User: The target is dynein light chain tctex-type 1 from Tetrahymena thermophila.

Target sequence: MGDTDKEYISEEVQKAIDDSVKQVFGIKDDSSQVTITYNKDKVNLWTQQIIDYTIRGLNKLGKHFKYCVTAILQQTNHAGISVQITAYQDTNTDGSLIQCYEINDIYAIVSVFAMAV

Starting nanobody, numbered sequentially: QVQLQESGGGLVQAGGSLRLSCAASEHISSIRSVGWFRQAPGKEREFVAAIIKFINKTYYADSVKGRFTISRDNAKRTQYLQMSSLKPEDTAVYYCAAQRRASYSLSEERIDYWGQGTQVTVSS

Predicted structure:
Amino acid sequence: MGDTDKEYISEEVQKAIDDSVKQVFGIKDDSSQVTITYNKDKVNLWTQQIIDYTIRGLNKLGKHFKYCVTAILQQTNHAGISVQITAYQDTNTDGSLIQCYEINDIYAIVSVFAMAV
Amino acid sequence: QVQLQESGGGLVQAGGSLRLSCAASEHISSIRSVGWFRQAPGKEREFVAAIIKFINKTYYADSVKGRFTISRDNAKRTQYLQMSSLKPEDTAVYYCAAQRRASYSLSEERIDYWGQGTQVTVSS
Repeated sequence: MGDTDKEYISEEVQKAIDDSVKQVFGIKDDSSQVTITYNKDKVNLWTQQIIDYTIRGLNKLGKHFKYCVTAILQQTNHAGISVQITAYQDTNTDGSLIQCYEINDIYAIVSVFAMAV
Repeated sequence: QVQLQESGGGLVQAGGSLRLSCAASEHISSIRSVGWFRQAPGKEREFVAAIIKFINKTYYADSVKGRFTISRDNAKRTQYLQMSSLKPEDTAVYYCAAQRRASYSLSEERIDYWGQGTQVTVSS
């Protein structure tokens, strides 16, 4: 096991989040139609699924991190939102990423903070 | 801050070809989608082509399918629009566009960065 198993690589984290959002919303490579729209009866389930799939994807990387994953799903009408993340951290080893998605009238904000252990 | 700079526009005869370039400043990796829009005098700006990184797809407006090709050179941080079989109705100002929010499409309302535009004129 080399030092690279503690290396934060934002592209790996971005891919884990992308894959999770695609899976939850049923987005495929050549989706000419994505019909999913905001649904208050399903949004809690979708939020939980995005977090769960993201954590599972991150854990499959086999790296020595603890992860904190958050997700916010919002209907895009009427209001702005600002989301920031910070922590008391070691900037040499730790990393974070916030990814924003807009799928029809759904705005999804997924954040990951990775702390090397 | 990301800045987009188009080049390659000009005057061309109908049936001819042009290649437009769009160079981005540093931080191109933070951009999730890139594309081209165009606006003819007196018309609304319309979509031309896009590369959507989130789903690894390219899209074209019906009016340009088979004639235009969007591509990207990651090493040069540059996107291209290769235009062939040009028609007088392709005359417009062409704008490079970039979007930070991931989506399955490129939407004018979600564009974070616009180029200043380059004129393409196709004479008959």

Model: All structures and binding effects here are predictions from evaluating modelled interfaces, not measurements.

User: The first round is Arg110→Glu in the binder's CDR3, where the arginine rests against target Glu102. What happens?

Model: Predicted affinity falls sharply, so the starting design remains the reference. The new glutamate finds no stable partner, and binder Ser103 loses its hydrogen bond to target Glu102. The two negative charges probably repel.

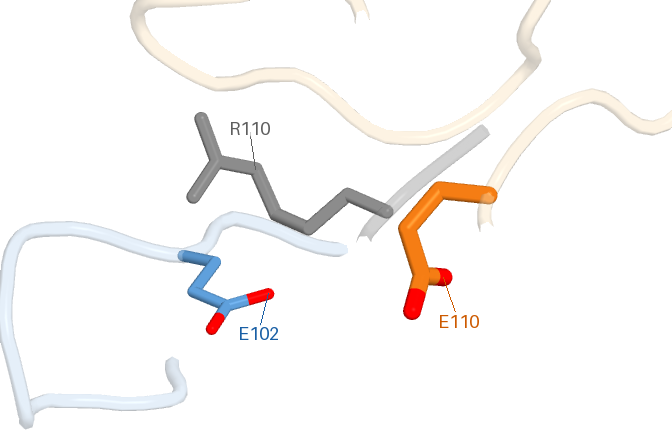
Arg110→Glu beside target Glu102, with the old side chain gray, the new one orange and target residues blue. Each close-up shows one of several predicted models, with close polar atoms joined by dashes; the text follows the consensus of the predictions, so the two can differ.

User: What about Ser103→Lys? That CDR3 serine hydrogen-bonds to the backbone of target Glu102.

Model: It is predicted to weaken binding and is dropped. Lysine forms a salt bridge with Glu102, but the hydrogen bond goes, as does binder Arg110's contact. With binder Arg101 already paired to that glutamate, another positive charge may just compete.

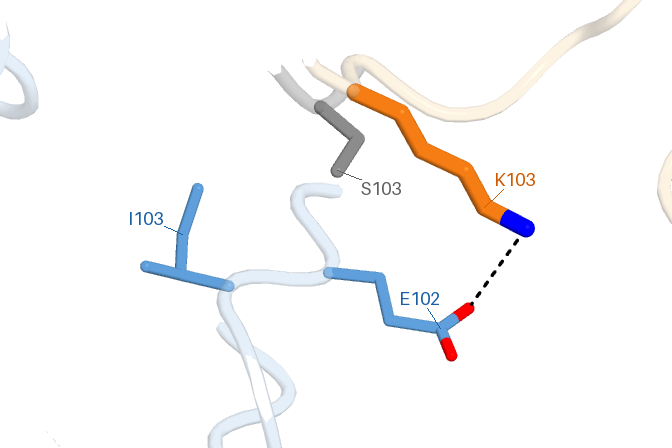
Ser103→Lys with target Glu102 and Ile103.

User: And Ile55→Ser in CDR2? The isoleucine only grazes target Ile27 and Asp29.

Model: This is predicted to be very harmful, and isoleucine stays. The complex can no longer be modelled with confidence. Such light contacts don't explain the loss, though isoleucine may help shape CDR2.

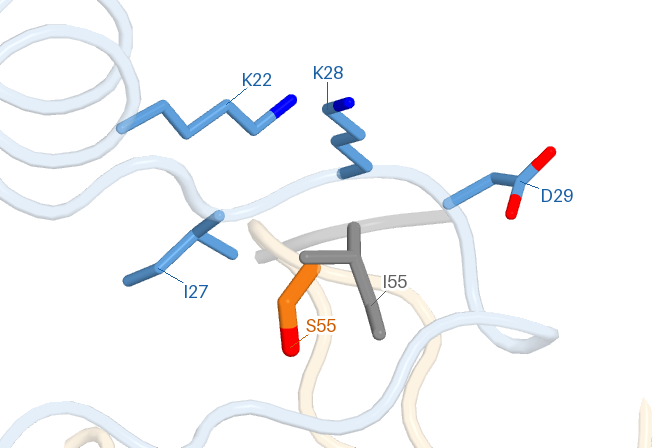
Ile55→Ser near target Lys22, Ile27, Lys28 and Asp29.

User: Next is Ala102→Leu + Tyr104→Ser in CDR3. The alanine pairs its backbone with target Cys100 and Glu102 and touches target Tyr101. The tyrosine meets target Val34 and hydrogen-bonds to target Asn104.

Model: Predicted affinity falls steeply, and neither is kept. No reliable binding arrangement emerges. Leucine might crowd the backbone pairing, or serine might leave a gap, but their effects can't be separated.

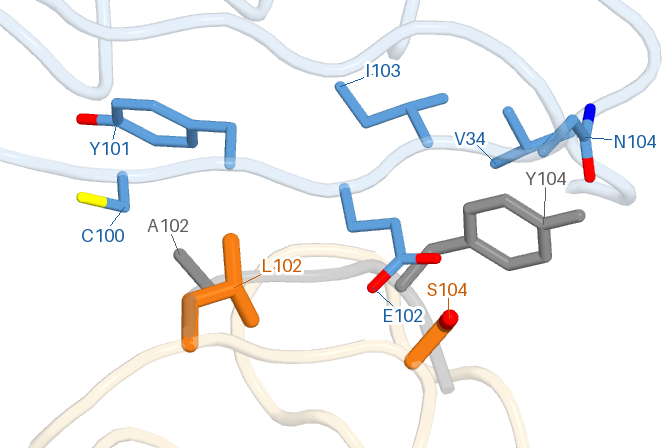
Ala102→Leu + Tyr104→Ser with target Val34 and Cys100 through Asn104.

User: How about Ser103→Arg + Tyr104→Trp, replacing the partners of target Glu102 and of target Val34 and Asn104?

Model: The pair is predicted to weaken binding, so the reference stands. Tryptophan touches target Val34 and Ile103 but lacks the bond to Asn104. Arginine forms a salt bridge with Glu102 while binder Arg101 loses its own. Competition for that glutamate or tryptophan's bulk could be responsible.

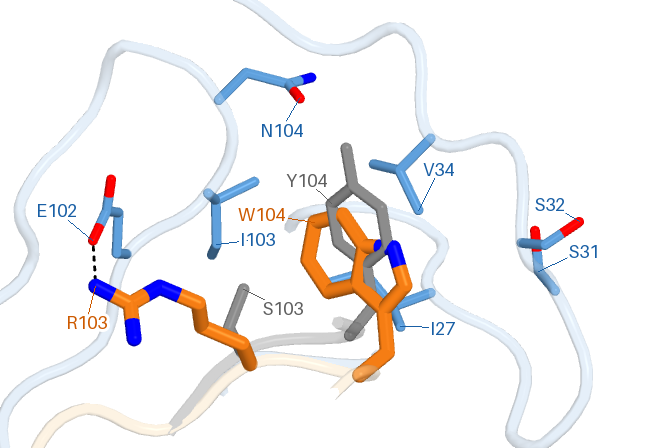
Ser103→Arg + Tyr104→Trp with target Val34, Glu102, Ile103 and Asn104.

User: What does Phe54→Trp + Arg101→Trp do? In CDR2, Phe54 lies against target Asp18, Lys22, Ile27 and Tyr101, with a backbone hydrogen bond to Lys22. In CDR3, Arg101 pairs with target Glu102 and touches target Tyr107.

Model: Predicted affinity rises, making this the new reference. Trp54 keeps those contacts and adds target Val21, while Trp101 covers target Cys100, Tyr101 and Tyr107. Binder Asn56 and Tyr104 reach target Asp29 and Ile27 respectively, although binder Ser103 and Arg110 loosen from Glu102. Burying more nonpolar surface probably outweighs the lost salt bridge, but neither tryptophan can be credited alone.

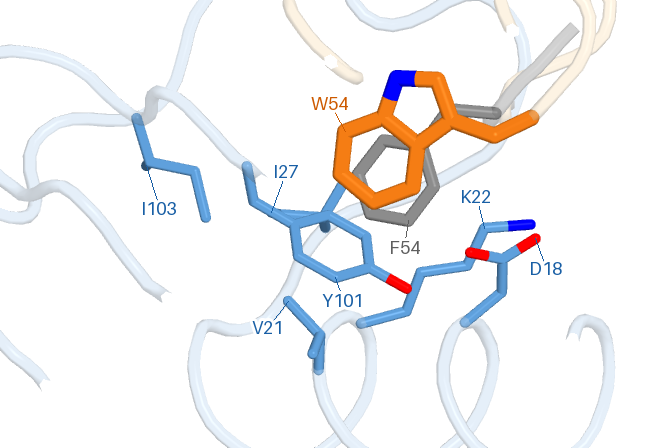
Phe54→Trp among target Asp18, Val21, Lys22, Ile27, Tyr101 and Ile103.

User: In CDR1, Ser30 just brushes target Gln14. What about Ser30→His?

Model: It is predicted to be harmless but no help, so serine stays. Histidine makes no lasting contact with the target.

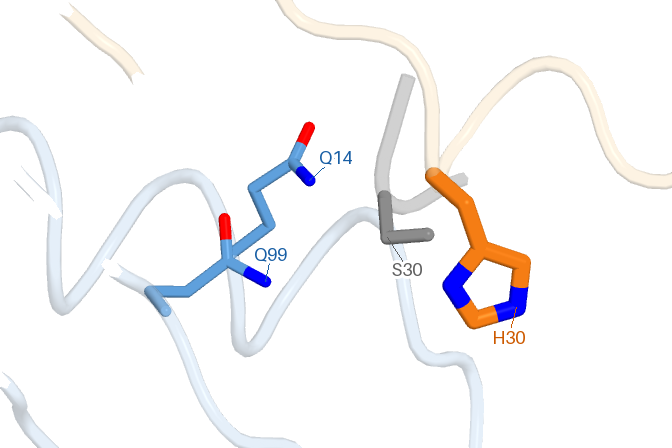
Ser30→His near target Gln14 and Gln99.

User: And Ser30→Thr, at that same light contact?

Model: Predicted affinity holds about level, and the reference is unchanged. Threonine doesn't settle against the target either, suggesting this position lies at the interface's edge.

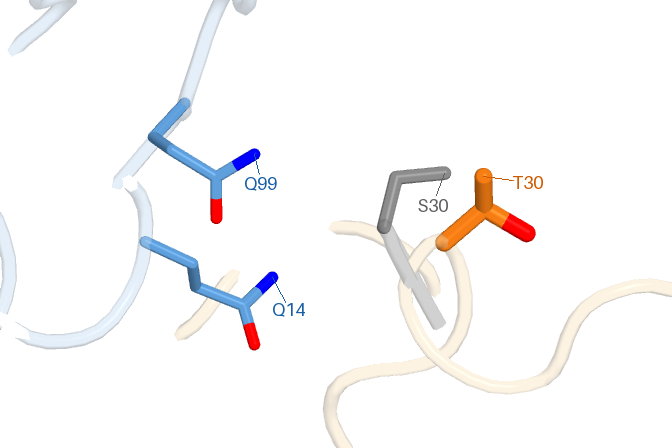
Ser30→Thr near target Gln14 and Gln99.

User: Binder Tyr104 now sits against target Ile27, Val34 and Ile103. How does Tyr104→Leu fare?

Model: It is predicted to strengthen binding and joins the reference. Leucine touches the same three residues, so the contacts alone don't explain the gain. A compact aliphatic side chain may fit this hydrophobic patch better than a ring.

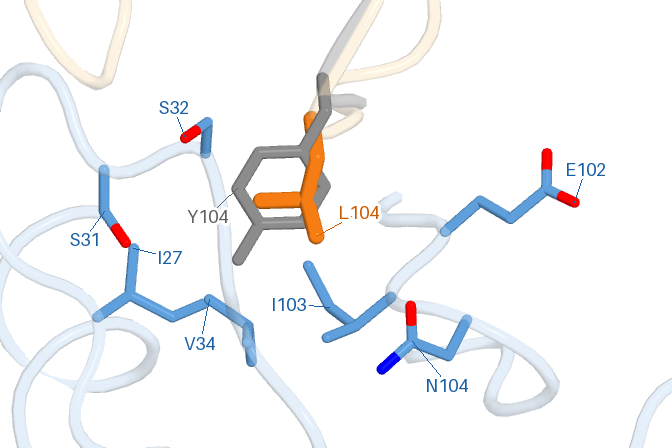
Tyr104→Leu with target Ile27, Val34 and Ile103.

User: What about Ile55→Glu? In this reference, the isoleucine shares a backbone hydrogen bond with target Asp30.

Model: Predicted affinity falls a long way, and the change is discarded. Glutamate only skims target Lys22 and Asp29, the backbone bond disappears, and binder Asn56 loses its hydrogen bond and packing with Asp29. The acidic loop may repel glutamate, but serine's result suggests that losing isoleucine matters in itself.

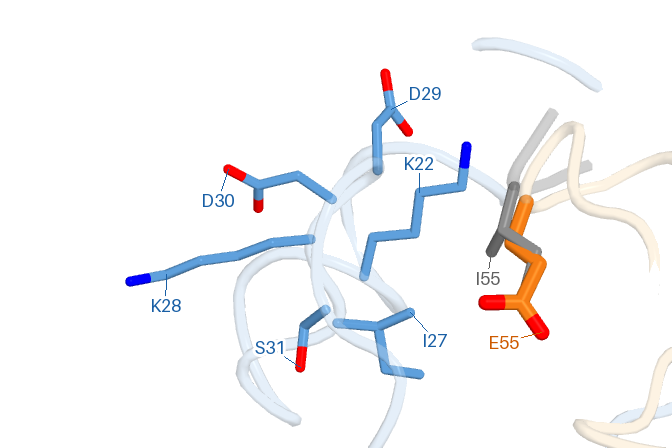
Ile55→Glu beside target Lys22 and Ile27 through Ser31.

User: And Ser30→Pro, with the binder's serine now making no consistent contact?

Model: The change is predicted to be neutral and isn't kept. Proline lightly touches target Gln14, and even its rigid backbone seems to be tolerated.

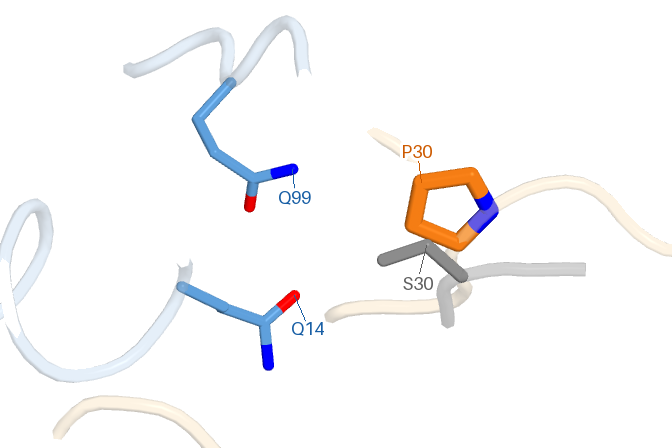
Ser30→Pro near target Gln14 and Gln99.

User: Binder Ser103 now hardly reaches target Glu102. What does Ser103→Ile do?

Model: Predicted binding is about the same, so serine remains. Isoleucine makes equally faint contact, and a nonpolar side chain presumably offers the carboxylate little.

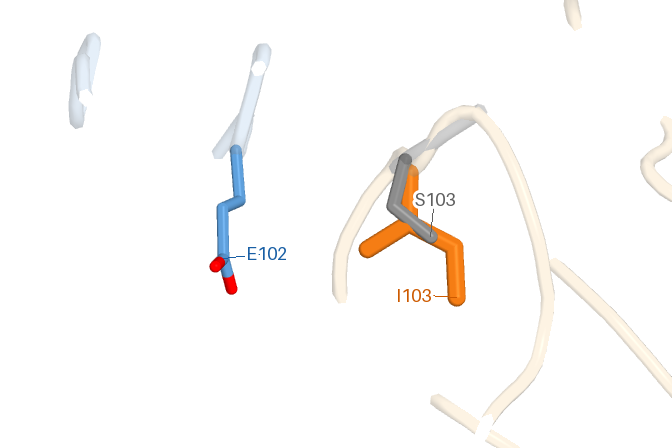
Ser103→Ile beside target Glu102.

User: What about Ser103→Arg alone, from that same faint contact?

Model: It is predicted to be helpful and enters the reference. Arginine lies along target Glu102 and forms a salt bridge. Binder Leu104 gains target Gln33, while Trp54 loses target Ile27. The earlier lysine and arginine had binder Arg101 nearby, so its replacement may have made room for this charge, though other positions differ too.

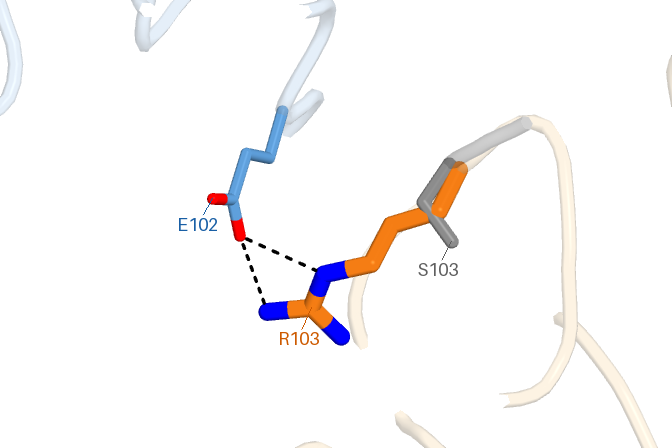
Ser103→Arg beside target Glu102.

User: Binder Arg110 also has a salt bridge to target Glu102 at this point. How is Arg110→Lys?

Model: Predicted affinity hardly moves, and arginine stays. Lysine preserves the salt bridge, although binder Leu104 slips from target Gln33 and Ile103. Either positive side chain seems to serve.

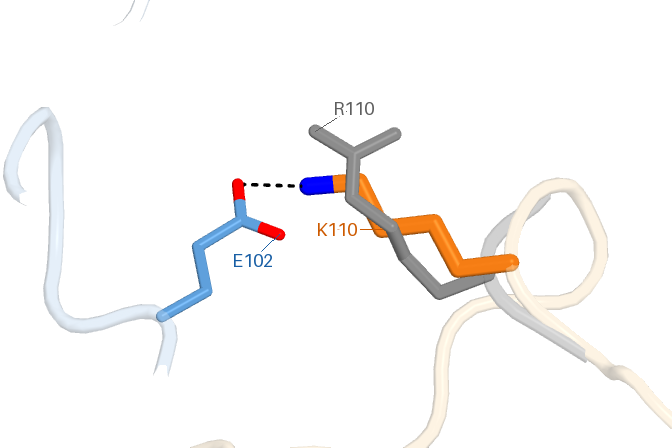
Arg110→Lys beside target Glu102.

User: And Arg110→His, at the same salt bridge?

Model: That is predicted to be harmless, with no gain to carry forward. Histidine scarcely meets Glu102, and Leu104 loses the same contacts. The bridge appears dispensable, perhaps because binder Arg103 already pairs with the glutamate.

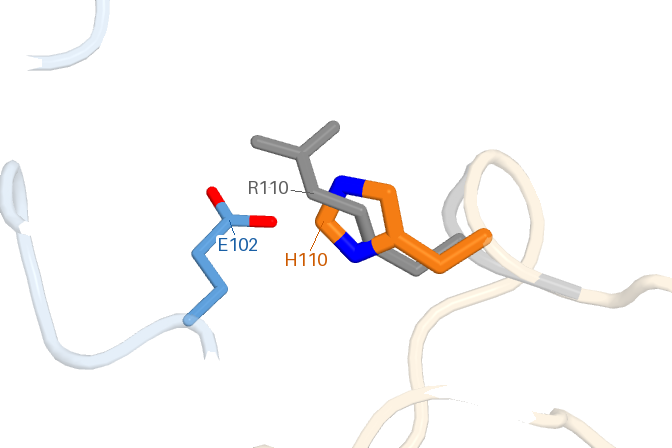
Arg110→His beside target Glu102.

User: What about Ile55→Lys + Ala102→Leu? The isoleucine's backbone bonds to target Asp30. The alanine's bonds to target Cys100 and Glu102, and it touches target Tyr101.

Model: Together they are predicted to weaken binding greatly, and both are dropped. Leucine retains alanine's contacts, but lysine loses the backbone bond and only grazes target Asp29, Ser31 and Ser32. Binder Asn56 releases target Asp29, and Trp54 trades target Asp18 for Ile27, while Trp101 gains target Ile109. A disturbed CDR2 would fit the other Ile55 results, though leucine may contribute.

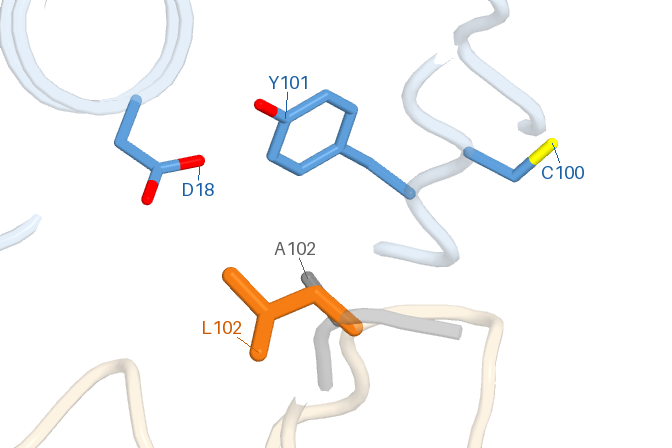
Ala102→Leu with target Asp18, Cys100 and Tyr101.

User: Which design is best overall?

Model: The one carrying Phe54→Trp + Arg101→Trp + Ser103→Arg + Tyr104→Leu. Its predicted affinity is far above the start's, and its interface is modelled with confidence.

Final sequence: QVQLQESGGGLVQAGGSLRLSCAASEHISSIRSVGWFRQAPGKEREFVAAIIKWINKTYYADSVKGRFTISRDNAKRTQYLQMSSLKPEDTAVYYCAAQRWARLSLSEERIDYWGQGTQVTVSS

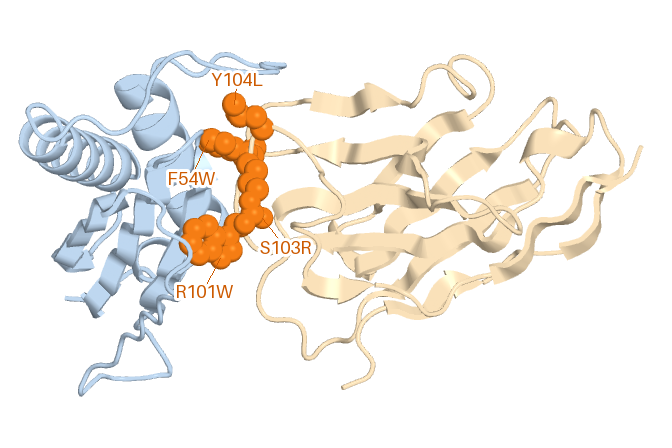
The final complex, with the target pale blue, the binder pale orange and side chains that differ from the start as orange spheres.

User: What does this target want from a binder?

Model: The predictions favor hydrophobic packing around a backbone pairing with the target's strand, made by binder Ala102 with target Cys100 and Glu102. Tryptophans at binder positions 54 and 101 are favored as a pair, the first against the target's helix at Asp18, Val21 and Lys22, the second over target Cys100, Tyr101 and Tyr107. Binder position 104 suits leucine, facing target Ile27, Val34 and Ile103.

With those in place, arginine at binder position 103 is favored opposite target Glu102. Binder position 110 accepts arginine, lysine or histidine, and position 30 tolerates every residue tried. Binder Ile55, Asn56 and Lys57 hold the target's loop from Asp29 to Ser31, while binder Arg32 engages target Gln14, Asp18 and Gln99, though among these only Ile55 is tested.

The predictions argue against glutamate at binder position 110, another positive charge at 103 while Arg101 remains, and polar or charged replacements for Ile55. Leucine at binder position 102 also warrants caution, although it appears only alongside other changes.